The antibody Fv studied here covers a patch of a bacterial arsenate reductase built from short stretches of helix and the loops beside them. The surface is rich in lysine, arginine and glutamate, with some hydrophobic side chains among them.

Target sequence: MTQATIYHNPRCSKSRKTLQILQDQGISIHEIRYLETPPTRDELGALCQAMAIEPQQLIRTGESLFKELGLSITDPKSRIEWLSILVDNPKLIERPIVRVCEQVVIGRPPEKVLSIL

Starting Fv: VH: EVQLVQSGAEVKKPGESLRISCKGSGYTFTSYGMEWVRQMPGKGLEWMGDIVPKVGYTTYSPSFQGHVTISADKSISTAYLQWSSLKASDTAMYYCARTDFDIRGSMDYWGQGTLVTVSS VL: DIVMTQTPLSLPVTPGEPASISCKSSQSLQESDDDDADLTWYLQKPGQSPQLLIYWASNRFSGVPDRFSGSGSGTDFTLKISRVEAEDVGVYYCQNTWDPPYTFGQGTKLEIK

Folding the sequences together gives this model.
Amino acid sequence: MTQATIYHNPRCSKSRKTLQILQDQGISIHEIRYLETPPTRDELGALCQAMAIEPQQLIRTGESLFKELGLSITDPKSRIEWLSILVDNPKLIERPIVRVCEQVVIGRPPEKVLSIL
Amino acid sequence: EVQLVQSGAEVKKPGESLRISCKGSGYTFTSYGMEWVRQMPGKGLEWMGDIVPKVGYTTYSPSFQGHVTISADKSISTAYLQWSSLKASDTAMYYCARTDFDIRGSMDYWGQGTLVTVSS
Amino acid sequence: DIVMTQTPLSLPVTPGEPASISCKSSQSLQESDDDDADLTWYLQKPGQSPQLLIYWASNRFSGVPDRFSGSGSGTDFTLKISRVEAEDVGVYYCQNTWDPPYTFGQGTKLEIK
Repeated sequence: MTQATIYHNPRCSKSRKTLQILQDQGISIHEIRYLETPPTRDELGALCQAMAIEPQQLIRTGESLFKELGLSITDPKSRIEWLSILVDNPKLIERPIVRVCEQVVIGRPPEKVLSIL
Repeated sequence: EVQLVQSGAEVKKPGESLRISCKGSGYTFTSYGMEWVRQMPGKGLEWMGDIVPKVGYTTYSPSFQGHVTISADKSISTAYLQWSSLKASDTAMYYCARTDFDIRGSMDYWGQGTLVTVSS
Repeated sequence: DIVMTQTPLSLPVTPGEPASISCKSSQSLQESDDDDADLTWYLQKPGQSPQLLIYWASNRFSGVPDRFSGSGSGTDFTLKISRVEAEDVGVYYCQNTWDPPYTFGQGTKLEIK
């Protein structure tokens, strides 16, 4: 029984399209509204590790909150510091994140999710 | 090295069926998408649709929905474009191109094209 | 459907001179908070298949000379060639890679005067 976990923002068109693609495949979906229920720091760290990326690569730097916080992706912050910033400010997390078993992708484009099914 | 090799030119009559092919090599076929693009003689490029071969998921341009079928056989790393009933207006060059999901669906490598001529 | 409008449609250029091609979309090719737009540029040289030049509006594909640059955001995009060479002759296309159908512009034919 294949289950996909999607970190979903219903106000984001790419997140909605990704969810629709998963639904069209007829697989079981566990939806997490990450703006309301942010992932834990450990959970987000595991997602980054599965994608083989650093936390900074998950940051939506065009989000106004990023500038308001005075952040730069070149700041000399530790991995844990970056993860804590994202967990505390979930608007900064790129979406949607989709996990199927041990594989994780960002659904941009939405069809990318099909590569891990 | 990535290569997309398309089947040879076709000369057909209206009403006939046709399937043309695009074979990918030099990469993991099921890790990418495949797109089909039409270029009518002397005209620009037209996106027809795509497929994700791993699962068979297809998306069509409304202009081609119901007129063509896009498919793939992942066991032989080959995508197909098919007409059940050709029209004279289907006379064109047809390209396949690989979809690279890491660059937001841009077509990074293209086949050499298949010329399809449909005439009475 | 997103409509992509290129200007000019024909661009005669003297070798060594710069060239600039405009591409406008009927709707935004990015969310307001995205860093990059999903706008792609291709070149089709005479008698050849198209080749990828620029993705994400401004990122050069591997092997593309640095005389090519892309810029723009939202609905307005530009491809620039700082010094046109004879090998740059062909038809340039922008493409919406944001939402299907992934429409192309009409093409800009670059020619040597």

Every structure and outcome below comes from computer prediction, not from experiment. Binder residues are labelled VH or VL and numbered sequentially along each chain. The starting Fv, which the model cannot place on the target with confidence, serves as the current lead until a mutant displaces it.

## Mutant 1: VL Glu31Pro and Asp34Glu

These two CDR-L1 mutations together are predicted to be damaging. Proline removes a charge and restricts the backbone, while glutamate lengthens an acidic side chain. Neither design has a reliable pose, so no contact explains the result and neither mutation can be blamed alone. Both are discarded.

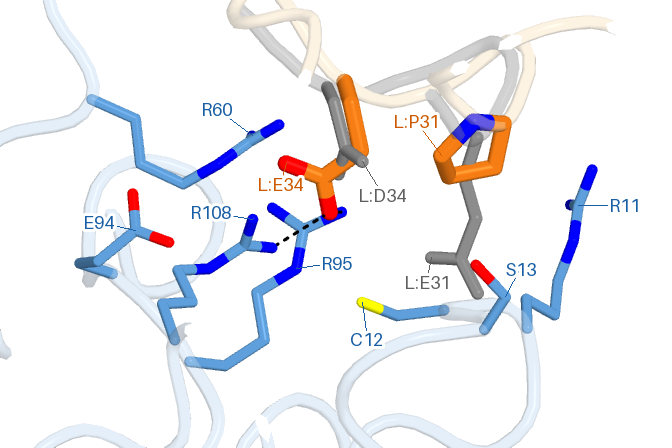
VL Glu31Pro and Asp34Glu near target Cys12, Ser13, Arg60 and Arg95, with the old binder laid onto the new pose (old side chains gray, new ones orange, target residues blue). Only one of the repeated predictions is pictured each time, with dashes for its possible hydrogen bonds; the text goes by what most predictions agree on, which may be fewer bonds.

## Mutant 2: VH Tyr57Phe

With VH Tyr57Phe, in CDR-H2, the Fv is predicted to bind worse. The ring stays and only its hydroxyl goes, which suggests that this group is useful, although the placement remains too uncertain to identify a partner. Tyrosine is kept.

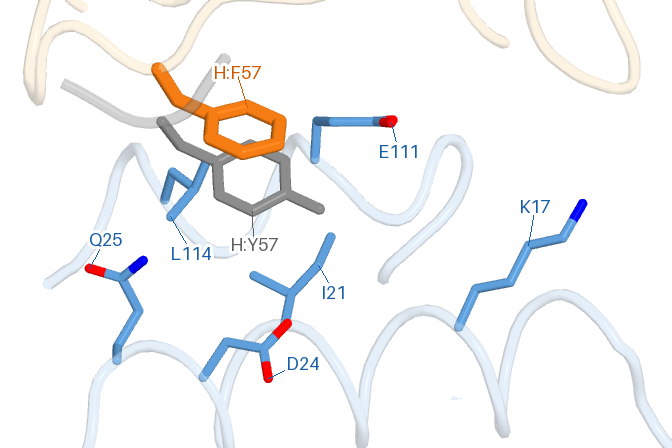
VH Tyr57Phe with target Ile21, Glu111 and Leu114.

## Mutant 3: VL Tyr102Arg

VL Tyr102Arg, in CDR-L3, is predicted to be beneficial. A credible pose now appears, in which the arginine forms a salt bridge with target Glu111. A long, positive side chain suits this helical glutamate, and the pairing may help settle the Fv in one orientation. This mutant becomes the current lead.

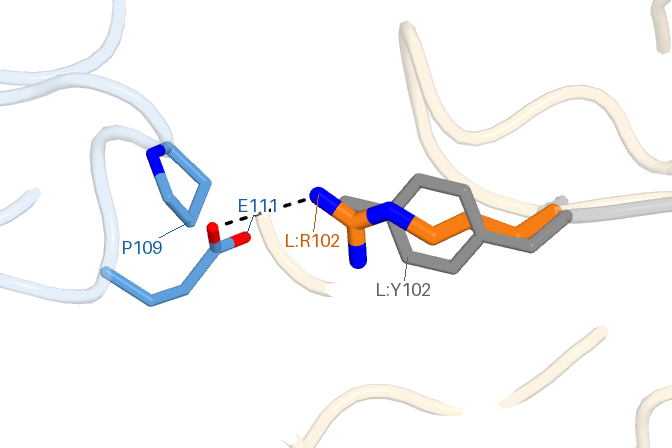
VL Tyr102Arg with target Pro109 and Glu111.

## Mutant 4: VL Asp33Glu

For VL Asp33Glu, the predicted effect is strongly negative. In the current lead, this CDR-L1 aspartate forms salt bridges with target Arg60 and Arg95 while lying close to the like-charged Glu63. The mutant has no dependable pose. In this background, one extra methylene may upset the fit among those charges, and the mutation is dropped.

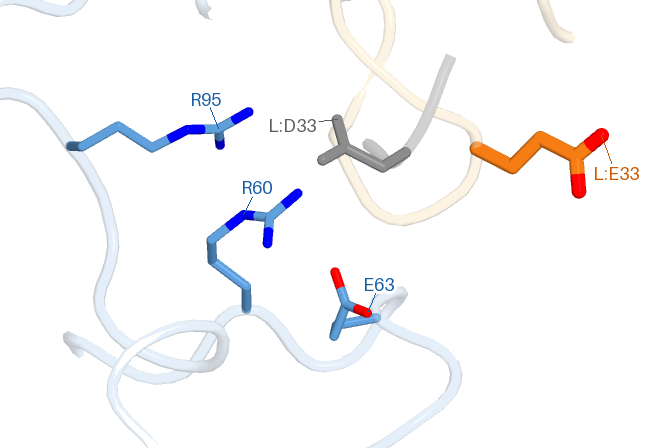
VL Asp33Glu laid onto the earlier design's pose, with target Arg60, Glu63 and Arg95.

## Mutant 5: VH Val52Asn

VH Val52Asn is predicted to be highly deleterious. The CDR-H2 valine rests against target Leu114, and with asparagine in its place the model can no longer position the Fv confidently. A polar amide is probably a poor partner for leucine, which offers it no side-chain hydrogen bonds. Valine stays.

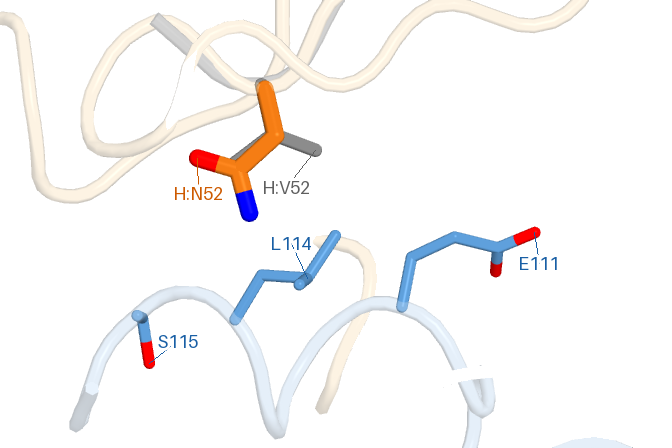
VH Val52Asn laid onto the earlier design's pose, with target Glu111, Leu114 and Ser115.

## Mutant 6: VH Asp100Asn

With VH Asp100Asn, the modelled interface improves. This CDR-H3 position makes no consistent contact with the target before or after, so contacts do not explain the gain. Removing a charge while keeping the shape might affect how the loop sits. Asparagine joins the current lead.

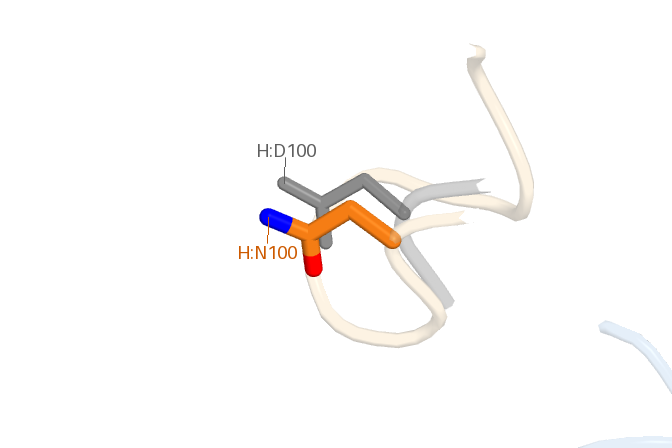
VH Asp100Asn, with no target residue near enough to draw.

## Mutant 7: VL Ala57Phe

VL Ala57Phe, in CDR-L2, is predicted to be advantageous. Neither the methyl group nor the much larger ring touches the target consistently, and elsewhere VH Phe101 loses its contact with target Ser115. Any benefit is presumably indirect. The mutation is carried forward.

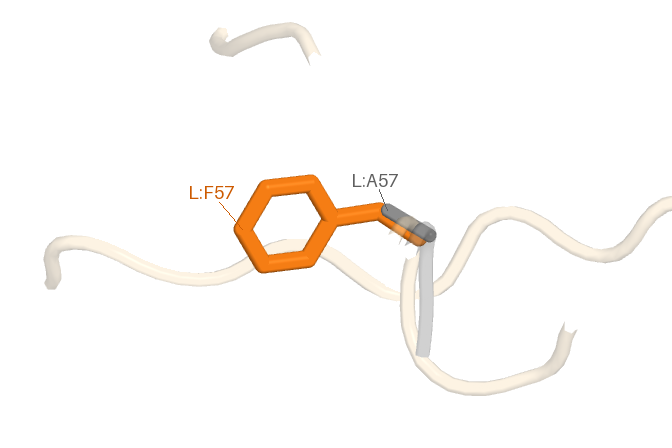
VL Ala57Phe, with no target residue within drawing range.

## Mutant 8: VH Val55His

The mutant carrying VH Val55His is predicted to bind much worse. Like VH Val52, this CDR-H2 valine leans on target Leu114, and again its replacement leaves no reliable pose. Histidine is both larger and more polar, and either property could spoil a snug hydrophobic contact. The current lead is unchanged.

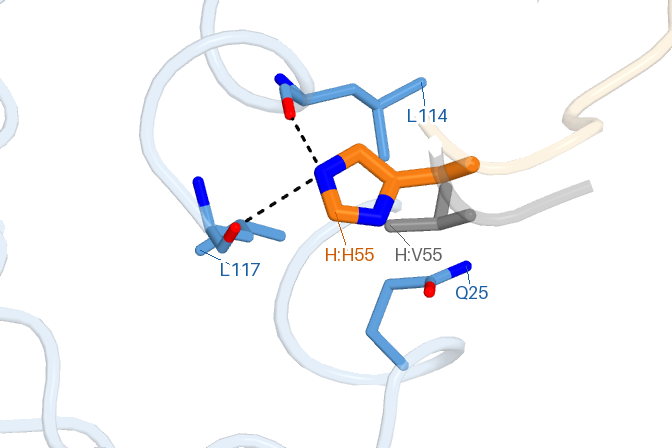
VH Val55His with target Gln25, Leu114 and Leu117.

## Mutant 9: VH Ile103Leu and VL Asp33Glu

Combining VH Ile103Leu with VL Asp33Glu has a positive predicted effect. The CDR-H3 residue has no stable target contact as either isomer, but the CDR-L1 contacts rearrange. VL Asp33 had bridged target Arg60 and Arg95 and lain near Glu63, whereas the glutamate only grazes Gly62. VL Asp34 loses its salt bridges to target Arg60, Arg95 and Arg108. It now lies against Glu63 and forms a backbone-to-backbone hydrogen bond with it, despite their like charges.

These changes do not obviously add up to a gain. VL Asp33Glu alone was predicted to be very damaging in an earlier background, so its effect seems to depend on context, and neither mutation can take sole credit. Both enter the current lead.

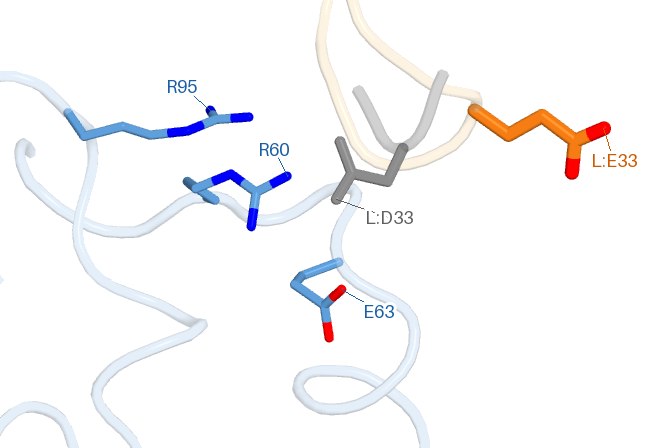
VL Asp33Glu with target Arg60, Glu63 and Arg95.

## Mutant 10: VL Ser32Glu

VL Ser32Glu is predicted to be neutral. Serine and glutamate alike only brush target Arg60, so the added charge finds no salt bridge. Elsewhere in CDR-L1, VL Glu31 gains a hydrogen bond to the backbone of target Lys14, VL Asp34 trades its Glu63 contacts for a salt bridge with Arg60, and VL Glu33 approaches the like-charged Glu63. These shifts may cancel out. Serine is retained.

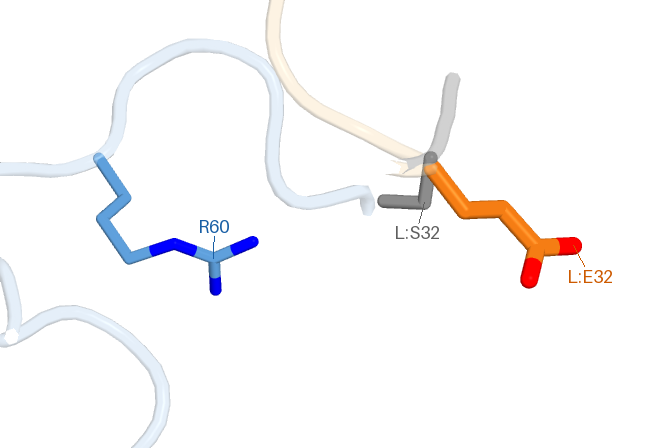
VL Ser32Glu beside target Arg60.

## Mutant 11: VH Tyr57Leu

With VH Tyr57Leu, the modelled interface deteriorates sharply. Tyrosine lies against both target Glu111 and Leu114, while the shorter leucine reaches only Leu114. A new contact between VL Asp34 and target Gly62 does not compensate. Hydrophobic character alone appears insufficient here, and tyrosine remains.

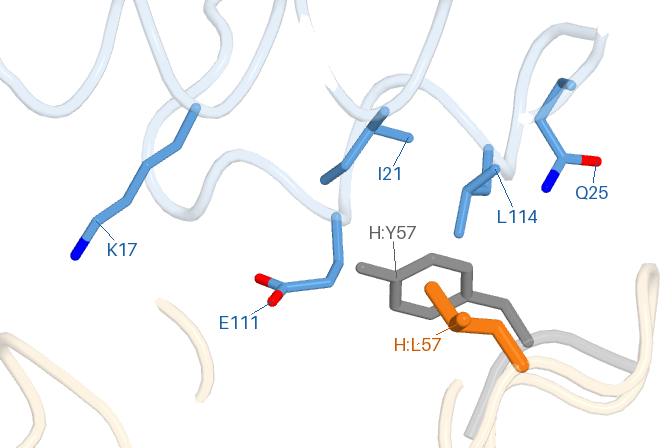
VH Tyr57Leu with target Ile21, Glu111 and Leu114.

## Mutant 12: VL Trp98Glu

VL Trp98Glu, in CDR-L3, is predicted to be deleterious. The backbone hydrogen bond to target Lys14 survives, but the tryptophan's packing against that lysine gives way to a salt bridge. VL Asp34 also picks up a contact with target Gly62. Lysine has a long hydrocarbon stem, and covering it with a broad ring may be worth more than a charge pair competing with water. The mutation is not kept.

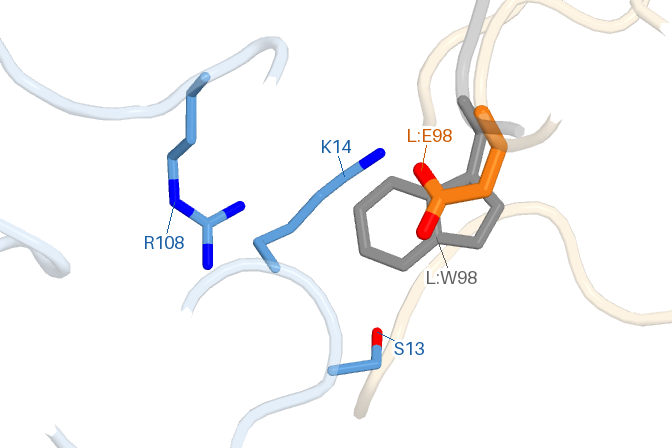
VL Trp98Glu with target Ser13, Lys14 and Arg108.

## Mutant 13: VH Tyr57Trp

For VH Tyr57Trp, the predicted effect is severely negative. The larger ring keeps target Leu114 and reaches Ile21 but loses Glu111. Meanwhile VL Asp34 gains a contact with target Gly62 and loses its backbone hydrogen bond to Glu63. Phenylalanine, leucine and tryptophan have each fallen short of tyrosine, suggesting that both the ring's dimensions and its hydroxyl matter. The current lead stands.

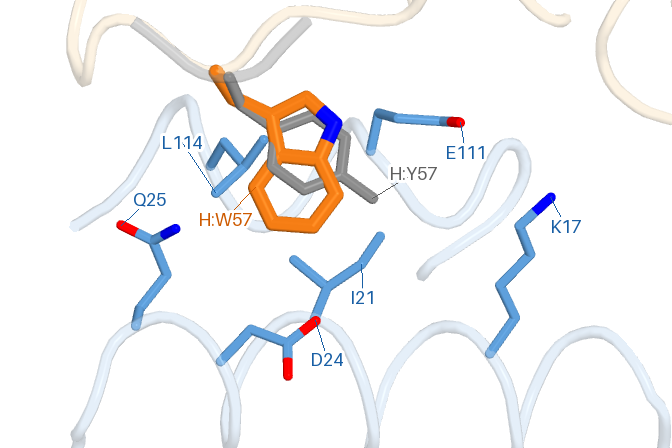
VH Tyr57Trp with target Ile21, Glu111 and Leu114.

## Mutant 14: VH Gly105Asn and VL Asp36Glu

An Fv with both VH Gly105Asn and VL Asp36Glu is predicted to bind worse. In CDR-H3, glycine only skims target Pro109, whereas asparagine presses against it and hydrogen-bonds to Glu111. VL residue 36, in CDR-L1, has no lasting target contact in either form.

Nearby, VL Asp34 regains salt bridges with target Arg95 and Arg108 but loses its backbone bond and charge clash with Glu63, and VL Glu31 loses contact with Cys12. The disturbance of CDR-L1 may outweigh the new bonds, but the two mutations cannot be judged separately. Neither is adopted.

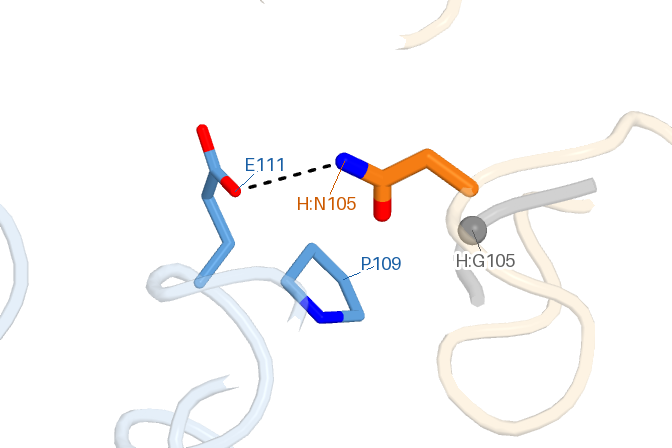
VH Gly105Asn with target Pro109 and Glu111.

## Mutant 15: VL Asp99Asn

VL Asp99Asn is predicted to be tolerated, with essentially no change. This CDR-L3 residue exchanges a salt bridge to target Lys14 for a hydrogen bond to the same lysine, so a polar partner seems sufficient even without a charge. The current lead keeps aspartate.

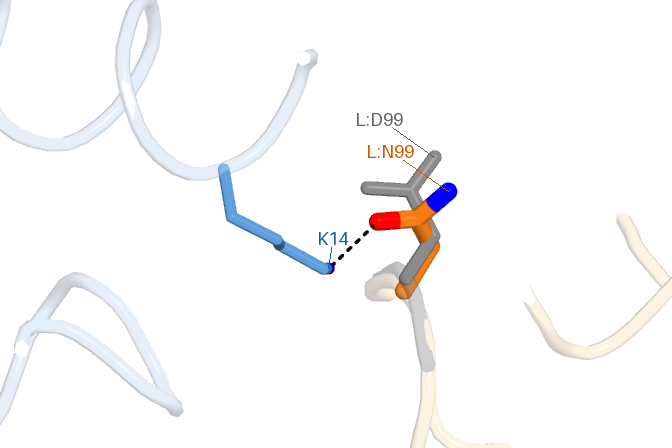
VL Asp99Asn beside target Lys14.

## The resulting design

The best design overall is mutant 9, which carries VH Asp100Asn and Ile103Leu together with VL Asp33Glu, Ala57Phe and Tyr102Arg. It is predicted to bind far better than the starting Fv, with moderate confidence in its interface.

Its sequence: VH: EVQLVQSGAEVKKPGESLRISCKGSGYTFTSYGMEWVRQMPGKGLEWMGDIVPKVGYTTYSPSFQGHVTISADKSISTAYLQWSSLKASDTAMYYCARTNFDLRGSMDYWGQGTLVTVSS VL: DIVMTQTPLSLPVTPGEPASISCKSSQSLQESEDDDADLTWYLQKPGQSPQLLIYWFSNRFSGVPDRFSGSGSGTDFTLKISRVEAEDVGVYYCQNTWDPPRTFGQGTKLEIK

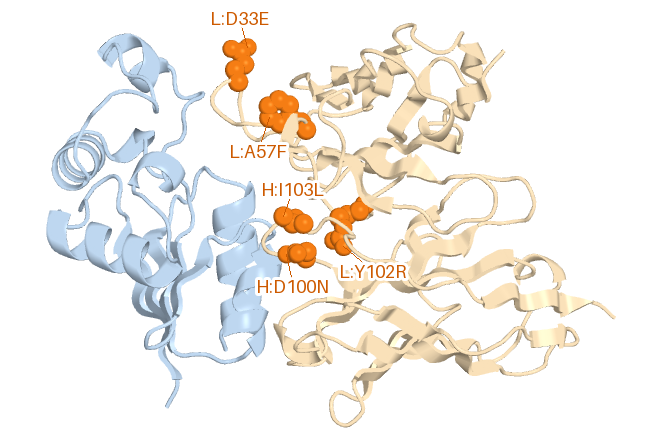
The whole complex, with the target pale blue, the binder pale orange and the side chains that differ from the start as orange spheres.

## What the predictions favor on this target

The clearest preferences surround target Leu114. The predictions favor small hydrophobic side chains at VH Val52 and Val55, and tyrosine at VH 57, spanning Leu114 and Glu111. Nearby, though untested by mutation, VH Phe101 covers target Pro109, Glu111 and Lys112, VH Asp102 pairs with Lys112, and VH Lys54 hydrogen-bonds to the backbone of Ser115 and Leu117.

At target Lys14, the model prefers the ring of VL Trp98 alongside a polar partner at VL 99, either aspartate or asparagine. Acidic CDR-L1 residues extend the interface: VL Glu31 hydrogen-bonds to target Ser13, VL Asp34 meets the backbone of Glu63, and VL Asp35 bridges Arg60 and Arg95. Arginine is favored over tyrosine at VL 102, although its salt bridge to target Glu111 is not among the contacts seen in the best design. VH Asn100 and VL Phe57 are favored without consistently touching the target.

The predictions argue against polar replacements for the two valines, against exchanging VH Tyr57 for another hydrophobic residue, and against trading the packing of VL Trp98 for a charge pair. On this charged surface, an added salt bridge is no guarantee of better predicted binding.